The target is a DUF6894 domain-containing protein from Brevundimonas.

Target sequence: MTCGTAYHPLYRFALFGHHSAFCAEIAAATDDDAYREALRFMGELLKEGDTGRDDGFSYRVTVTAIDGRRICDITSCGANHASRD

Starting antibody Fv, with heavy and light chains each numbered sequentially: VH: EVQLVESGPALVKPTQTLTLTCSFSGFSLSTSGVNISWIRQPPGKALEWLALIDGSDEGSYITYSSSLKTRLTISKDTSKSQVVLTMTNMDPVDTATYYCARVSFDEEDAQMEIDLWGRGTLVTVSS VL: QPVLTQPPSASGTPGQRVTISCSGSSSNNEVAVVSWYQQVPGTAPKLLIYGNNKRPSGVPDRFSGSKSATSASLAISGLQSEDEADYYCAAYFYSGGLQAVFGGGTKLTVL

The two are predicted to dock like this:
């Protein structure tokens, strides 16, 4: 048995946020790699996204394999009560 | 009436910075799943995606073409219904028609598409 | 970086059915969800097909999209002279960030 090329299956990546929503395909070698990429993305959203709102923020990132298997569903939310405006 | 209109200089000299403005009307970026993107097309060549910005009020999600990201900046002014693209260090190979476009996420069908294009503005980079 | 590959040209005579393919460069054979754009020379592109196979309002039903395991296809039946245009497939990939990718385009000639 030989493995002549690396397979990178496609996964459906989707973001559902308060004012941000999009989807894309992600190529990843394994389900765990797709999950880790979703975690990395959630971290970027929390660091640089629209999280300063006094009415709160909510992000949901999902990854689904092309065959329909759900790989992950990651959510975050918070509110910035330190805003005085 | 829903529309997008690009504006900016028709001629830019090499090394200068290009600034393009997309003025949109008839829709709001605050609408769920609505984004603005810039795409360019050199004469006689294929479409090339440049950047995307979402409708978030603060800390907008922004993404750039990986090959051009060090030269691009996208921003928005929601009070003016405008999105601005800046591209530094222009070169004759950057001569192209520049389009702004609306990119919509259809949550029900789980897909993204460009559902509205501006008419484009030709930018020539020449000494 | 993901690539979408299209044939550079296609041709047909009025009334014929023509297909234009769009395939990925990845080693798995699955094709991303694609949209198709028509660009009549000298004009901006317009959306023709989204979600592989859906037509927006105003697009004639002689335009159709489909997907197999290895490629997406745009089909034009009942070919007309006004269908002479460039056709682009596009998809969205996440690779260190959201990236939109266009195919290289297919110039359709109506003979």
């Amino acid at each position: 048995m030989t493995c002549g090329t690396a397979y990178h299956p496609l996964y459906r990546f989707a973001l559902f946020g308060h004012h941000s929503a999009f989807c894309a395909e992600i190529a990843a070698a394994t389900d765990d790699d797709a999950y880790r990429e979703a975690l990395r993305f959630m971290g970027e959203l929390l660091k640089e996204g629209d999280t300063g709102r006094d009415d709160g923020f909510s992000y949901r990132v999902t990854v689904t394999a092309i065959d329909g298997r759900r790989i992950c569903d990651i959510t975050s939310c918070g509110a910035n009560h330190a805003s005085r405006d | 009436e829903v529309q997008l209109v690009e504006s900016g200089p028709a001629l830019v000299k090499p090394t200068q910075t290009l600034t393009l403005t997309c003025s949109f009307s008839g829709f709001s970026l605050s609408t769920s799943g609505v984004n603005i993107s810039w795409i360019r097309q050199p004469p006689g060549k294929a479409l090339e995606w440049l950047a995307l910005i979402d409708g978030s009020d603060e800390g907008s999600y922004i993404t750039y073409s990986s090959s051009l990201k060090t030269r691009l900046t996208i921003s928005k002014d929601t009070s003016k219904s405008q999105v601005v693209l800046t591209m530094t260090n222009m070169d004759p190979v950057d001569t192209a028609t520049y389009y702004c476009a609306r990119v919509s996420f259809d949550e029900e069908d789980a897909q993204m598409e460009i559902d509205l294009w501006g008419r484009g503005t030709l930018v020539t980079v020449s000494s | 970086q993901p690539v979408l590959t299209q044939p550079p040209s296609a041709s047909g005579t009025p009334g014929q059915r023509v297909t234009i393919s769009c395939s990925g460069s990845s080693s798995n054979n699955e094709v991303a969800v694609v949209s198709w754009y028509q660009q009549v020379p000298g004009t901006a592109p317009k959306l023709l097909i989204y979600g592989n196979n859906k037509r927006p309002s105003g697009v004639p039903d002689r335009f159709s999209g489909s997907k197999s395991a290895t490629s997406a296809s745009l089909a034009i039946s009942g070919l007309q002279s006004e269908d002479e245009a460039d056709y682009y497939c596009a998809a969205y990939f996440y690779s260190g960030g959201l990236q939109a990718v266009f195919g290289g385009g297919t110039k359709l000639t109506v003979l």

None of these binders has been made or tested; all structures and binding effects are computed predictions.

## Mutant 1: light Y92P

Adding light Y92P to the starting design, our first reference, should make binding much weaker. In CDR-L3, light Y92 rests against target A24 and forms a backbone-to-backbone hydrogen bond with target E25. With proline, the model cannot place the binder reliably. Proline restricts the backbone and has no amide hydrogen, so it probably disturbs this pairing as well as removing the aromatic ring.

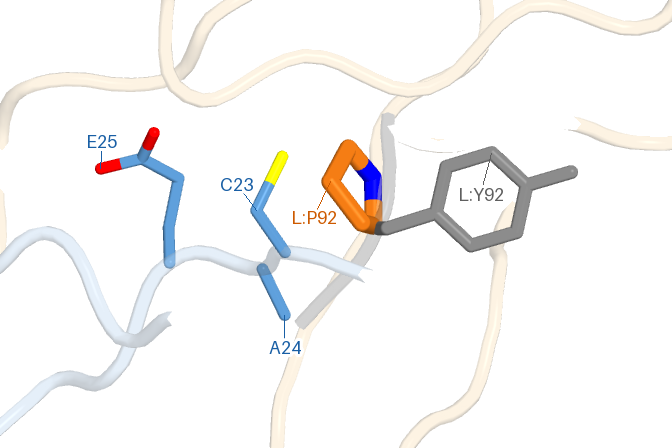
Light Y92P laid onto the reference pose, with the old side chain gray, the new one orange, and target C23, A24 and E25 blue. Only one of the repeated predictions is pictured each time, with dashes for its possible hydrogen bonds; some don't hold up in repeat predictions, and the text doesn't count them.

## Mutant 2: light P56A

Given light P56A, the model expects essentially unaltered binding. Neither proline nor alanine at this CDR-L2 position keeps a consistent contact with the target, and the change is not kept.

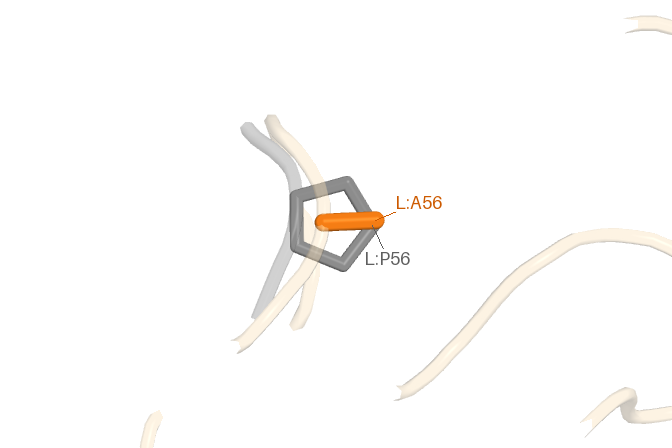
Light P56A, with no target residue near enough to draw.

## Mutant 3: heavy G55P/Y61K, light Y94R

Predicted binding with heavy G55P/Y61K and light Y94R falls far behind the reference. In CDR-H2, heavy G55 only grazes target H19, but heavy Y61 lies against target F22 and F41. Light Y94, in CDR-L3, contacts target F13, I26, E37 and F41 and pairs with the backbone of target E25.

The mutant has no dependable bound structure. Putting charges in place of rings on a largely hydrophobic surface is a plausible cause, though the three changes cannot be separated.

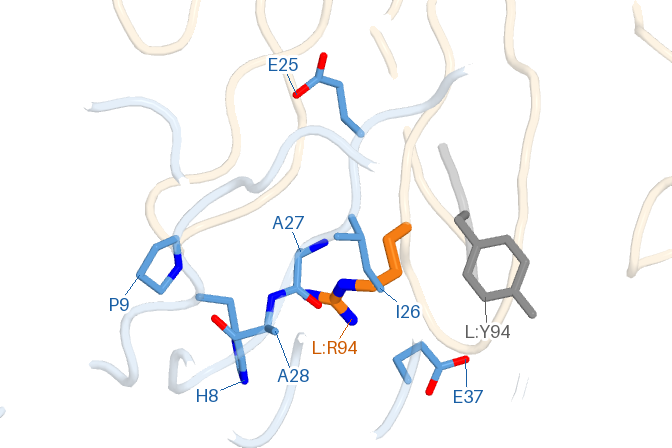
Light Y94R laid onto the reference pose, near target E25, I26 and E37.

## Mutant 4: light Y92F

With light Y92F, the modelled association improves. Phenylalanine keeps both the contact with target A24 and the backbone bond to target E25, so the contacts do not explain the gain. Perhaps the tyrosine hydroxyl gives up water here without finding a partner. This mutant becomes the reference.

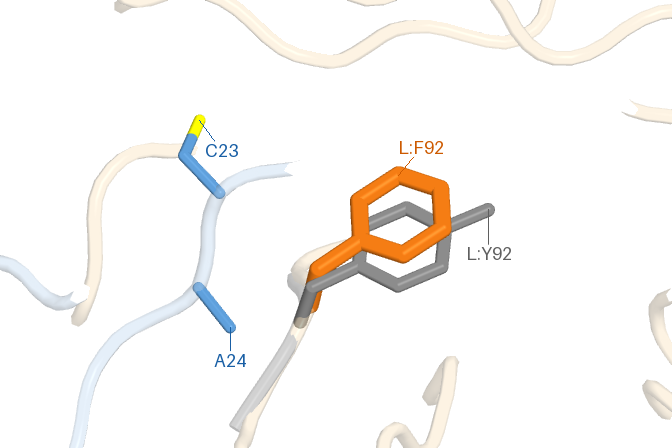
Light Y92F beside target C23 and A24.

## Mutant 5: heavy M112E

With the new reference as the baseline, heavy M112E lowers predicted affinity. This CDR-H3 methionine leans on target F22. Glutamate keeps that contact and adds a hydrogen bond to the backbone of target C23. The likely lesson is that a new hydrogen bond need not repay the cost of stripping water from a carboxylate.

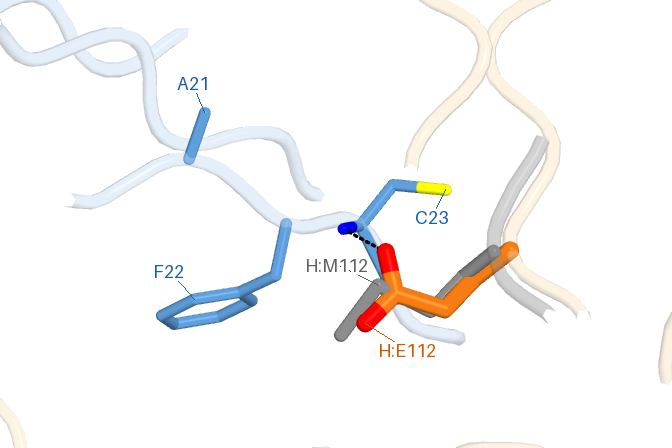
Heavy M112E beside target A21, F22 and C23.

## Mutant 6: heavy A110Y, light N28G/F92L

When you put heavy A110Y and light N28G/F92L into the binder, computed affinity falls sharply. Heavy position 110, in CDR-H3, trades a hydrogen bond from its backbone to target R12 for contact with target F16. In CDR-L1, light N28G gives up a hydrogen bond to the backbone of target H8, and nearby light E30 loses its bond to the backbone of target L10.

Light L92 still pairs with target E25 but no longer reaches target A24. Any of these losses could contribute.

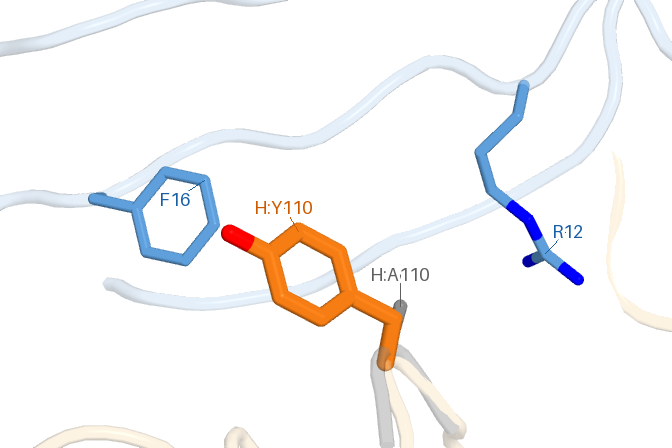
Heavy A110Y with target R12 and F16.

## Mutant 7: light N28Q

Introducing light N28Q should make little difference to binding. The longer amide gives up the hydrogen bond to the backbone of target H8 and settles against target L10. That bond therefore seems dispensable, or at least replaceable. The reference keeps light N28.

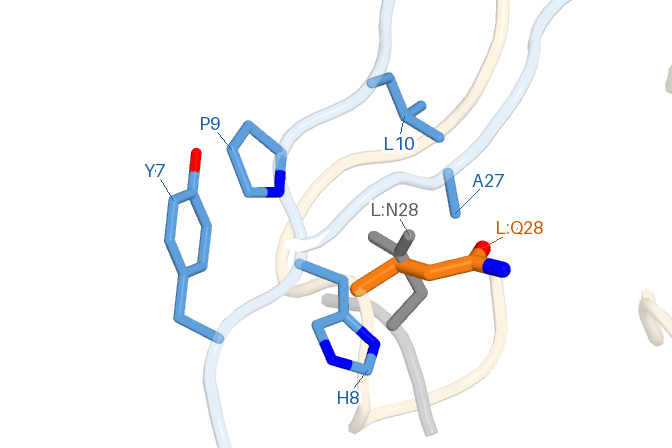
Light N28Q near target Y7, H8, P9 and L10.

## Mutant 8: heavy F105Y, light E30R/F92Y

Given heavy F105Y and light E30R/F92Y, the model expects greatly diminished binding. Heavy F105, in CDR-H3, nestles among target F16, A21, F22 and C23. Light E30 hydrogen-bonds to target Y7 and the backbone of target L10, while light F92 covers target A24.

No reliable complex emerges to show the new contacts. Light F92Y undoes an earlier gain, and a hydroxyl may fit poorly in the nonpolar surroundings of heavy F105, but each change's share is unknown.

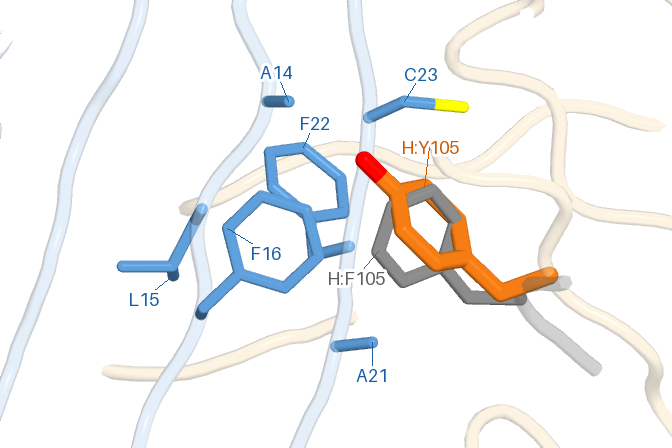
Heavy F105Y with target F16, A21, F22 and C23.

## Mutant 9: heavy E107Y

Predicted binding by the heavy E107Y mutant resembles that of the reference. Glutamate at this CDR-H3 position touches target F16. Tyrosine does too, while also reaching target A21 and hydrogen-bonding to the backbone of target G17. Elsewhere, heavy S32 gains a bond to the backbone of target H18. The added contacts bring no clear benefit, and the change is dropped.

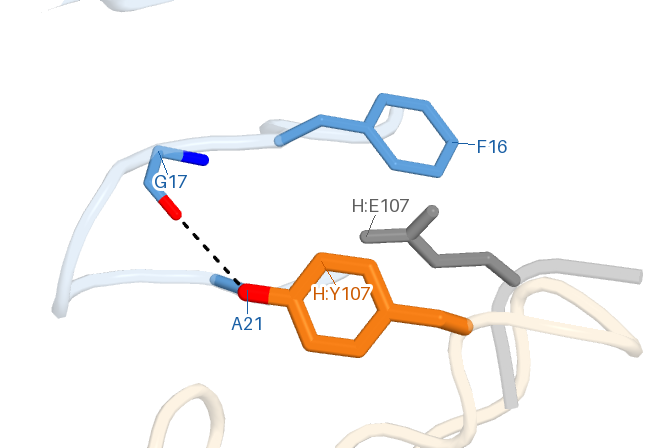
Heavy E107Y beside target F16, G17 and A21.

## Mutant 10: heavy E107M/A110Q

With heavy E107M/A110Q, association with the target is predicted to improve. Heavy M107 keeps the contact with target F16 without holding a charge against the ring. Heavy Q110 also meets target F16, replacing the bond from alanine's backbone to target R12, and heavy Q111 now hydrogen-bonds to that arginine.

Covering target F16 with flexible, uncharged side chains may explain the gain, though neither change is tried alone. Both enter the reference.

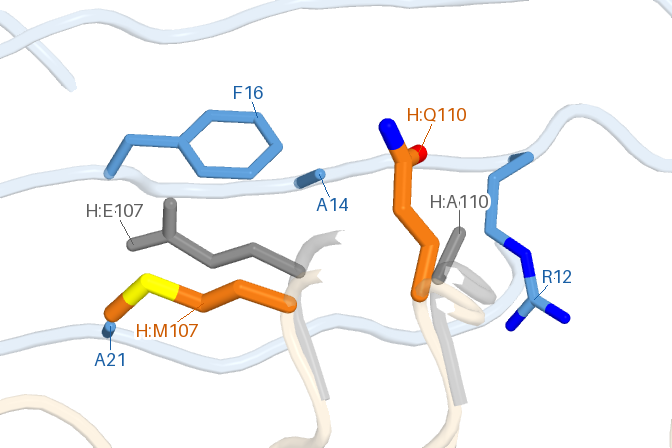
Heavy E107M/A110Q with target R12, A14, F16 and A21.

## Mutant 11: heavy M112E

Against this updated reference, heavy M112E greatly lowers predicted affinity. Methionine here lies against target F22 and C23, and glutamate again touches the former and hydrogen-bonds to the backbone of the latter. A loss in both backgrounds strengthens the inference that this site prefers a nonpolar side chain to an acid.

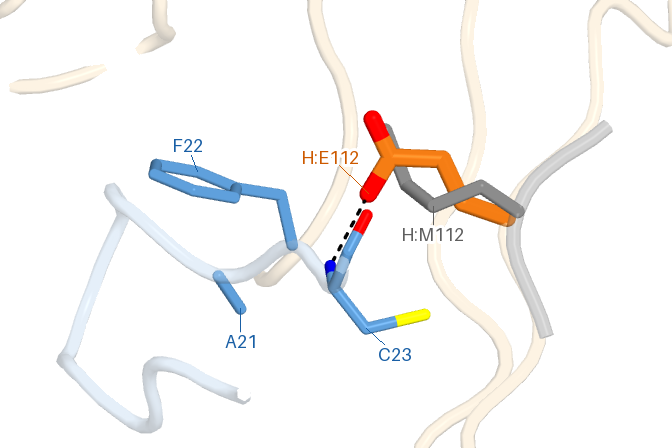
Heavy M112E near target A21, F22 and C23.

## Mutant 12: light V33R

When you put light V33R into the binder, computed affinity holds. The CDR-L1 valine contacts target R12 and E25. Arginine keeps only the contact with target R12, bringing like charges together, and heavy Q111 loses its bond to that residue. The contacts do not explain why this is tolerated. The reference stays as it is.

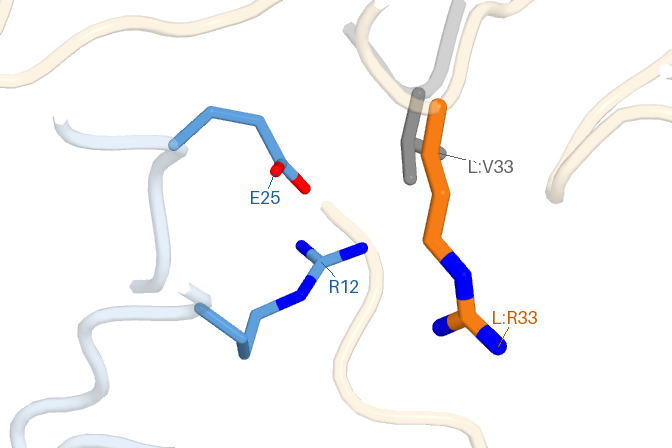
Light V33R with target R12 and E25.

## Mutant 13: heavy D54N, light E30D/L98N

Adding heavy D54N and light E30D/L98N should make binding far weaker. Heavy N54, in CDR-H2, preserves aspartate's hydrogen bond to target S20, but heavy S56 loses its own bond there, and heavy Q111 lets go of target R12. The shorter light D30 still touches target L10 but no longer hydrogen-bonds to it or to target Y7.

In CDR-L3, light N98 sets a polar amide against target F22, where leucine offered hydrocarbon. Several modest penalties may be adding up.

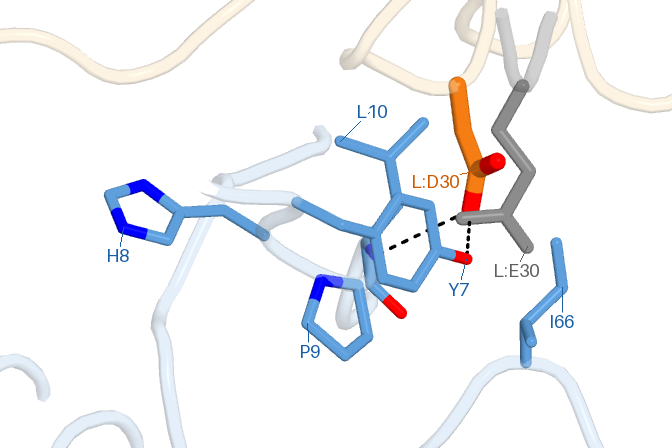
Light E30D near target Y7, H8, P9 and L10.

## Mutant 14: heavy E58T/Q111I

Given heavy E58T/Q111I, the model expects binding to stay about the same. Heavy E58, in CDR-H2, only skims target D50 and R53, whereas threonine hydrogen-bonds to target D50. Heavy I111 cannot keep glutamine's bond to target R12, and light V33 loses contact with target R12 and E25. Gains and losses may cancel, and neither change is kept.

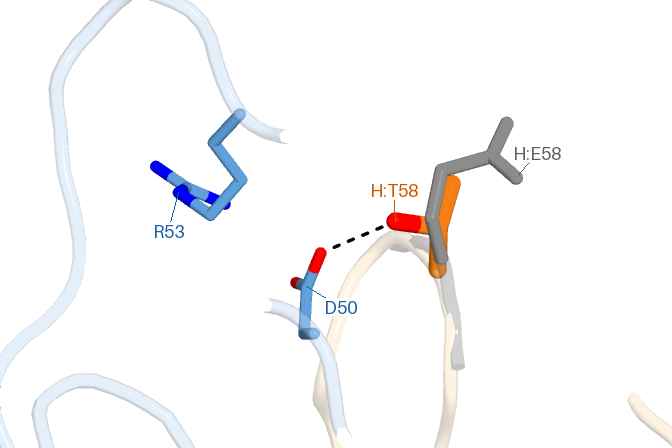
Heavy E58T with target D50 and R53.

## Mutant 15: heavy G59R/Y61D, light L98M

Predicted binding with heavy G59R/Y61D and light L98M trails the reference. Heavy R59 forms a salt bridge with target E48, which glycine hardly reached, and light M98 retains leucine's contact with target F22. Heavy D61, however, loses the tyrosine's hold on target F22 and F41, and heavy S56 loses its bond to target S20. The salt bridge apparently cannot make up for these losses.

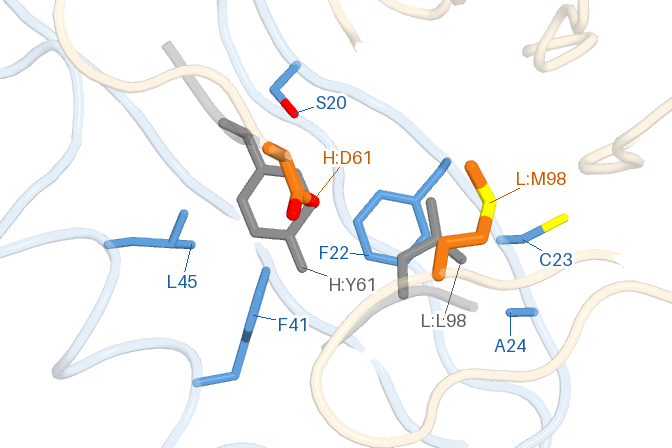
Light L98M and heavy Y61D near target S20, F22 and F41.

## Mutant 16: light S27N/F93D

With light S27N/F93D, the modelled association deteriorates badly. Light S27, in CDR-L1, merely brushes target T5 and A6, while light F93, in CDR-L3, rests on target E25. The mutant's placement is too uncertain to read contacts from. Repulsion between light D93 and target E25 is a reasonable suspect, though a role for light S27N cannot be excluded.

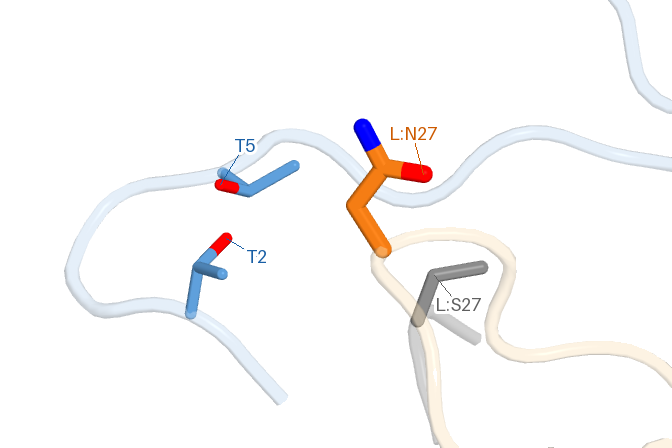
Light S27N with target T2 and T5.

## Mutant 17: light E30R/A32P/V33R

Relative to the reference, light E30R/A32P/V33R raises predicted affinity. Light R30 stays against target L10 but lacks glutamate's hydrogen bonds, and light P32 touches target E25 as alanine did. Light R33 keeps valine's contacts and, although close to the like charge of target R12, adds a salt bridge and a backbone hydrogen bond to target E25. Elsewhere, light Y94 gains a bond to target E37 and heavy Q110 reaches target R12, while heavy Q111 and light N28 lose their hydrogen bonds to the target.

Recall that light V33R alone is neutral and forms no such bridge. Its neighbours may help position it, perhaps through proline stiffening the loop. All three changes enter the reference.

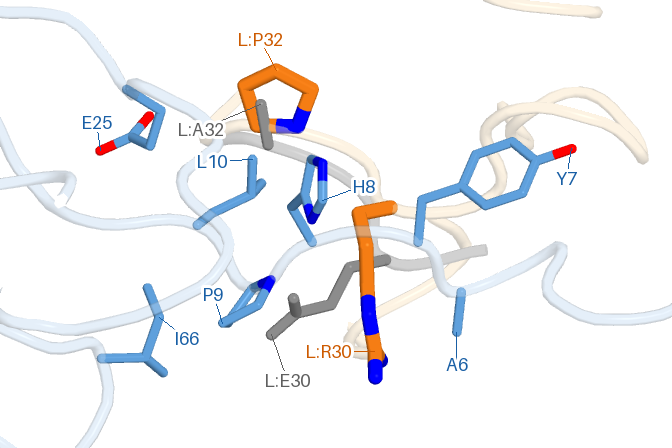
Light E30R/A32P near target Y7, L10 and E25.

## Mutant 18: heavy M107E/Q110L

When you put heavy M107E/Q110L into the binder, computed affinity falls. Both positions still contact target F16, and heavy L110 also keeps the contact with target R12. Farther away, heavy S56 loses its hydrogen bond to target S20, and heavy D57 its salt bridge with target R53.

The local contacts do not explain the drop. Returning a charge to the edge of target F16 may cost something, as may removing an amide beside target R12. The reference is unchanged.

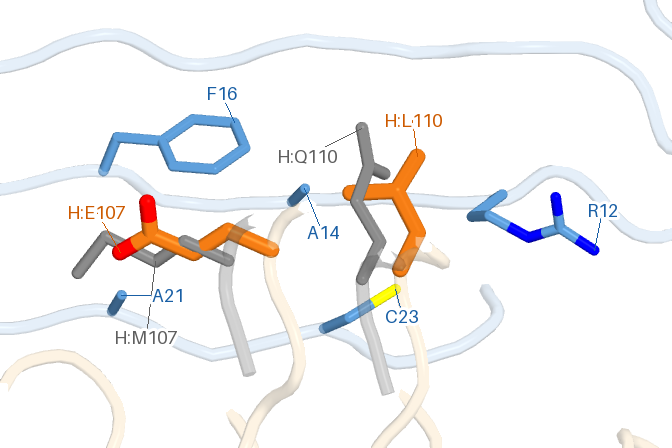
Heavy M107E/Q110L with target R12, F16 and A21.

## What the target wants

The best design is mutant 17, which carries heavy E107M/A110Q and light E30R/A32P/V33R/Y92F and is predicted to bind far better than the start.

Final sequence: VH: EVQLVESGPALVKPTQTLTLTCSFSGFSLSTSGVNISWIRQPPGKALEWLALIDGSDEGSYITYSSSLKTRLTISKDTSKSQVVLTMTNMDPVDTATYYCARVSFDMEDQQMEIDLWGRGTLVTVSS VL: QPVLTQPPSASGTPGQRVTISCSGSSSNNRVPRVSWYQQVPGTAPKLLIYGNNKRPSGVPDRFSGSKSATSASLAISGLQSEDEADYYCAAFFYSGGLQAVFGGGTKLTVL

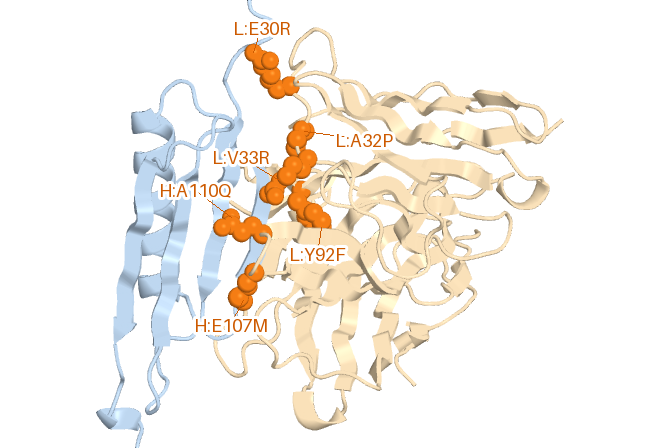
The final complex, with the target pale blue, the binder pale orange, and side chains that differ from the start as orange spheres.

The predictions favor aromatic and nonpolar cover for the target's strands and neighbouring helix. Heavy F105 sits among target F16, A21, F22 and C23, heavy M112 and light L98 meet target F22, and heavy Y61 and light Y94 span target F22 and F41. Light Y94 also pairs with the backbone of target E25 and hydrogen-bonds to target E37 and R40. Over target A24, light position 92 does best with phenylalanine among the residues tried. Single changes support the preferences at heavy 112 and light 92, while the others rest on contacts and combined changes.

Around this core, the predictions favor uncharged heavy M107 and Q110 together at target F16. They also favor light R30, P32 and R33 as a set, with light R33 bridging to target E25. Heavy D54, S56 and D57 supply polar partners for the loop residues S20 and R53 of the target.

They argue against proline at light 92 and glutamate at heavy 112 and, less directly, against charges replacing the rings at heavy 61, light 93 and light 94. An extra hydrogen bond or salt bridge is not expected to help if it comes at the expense of the hydrophobic core.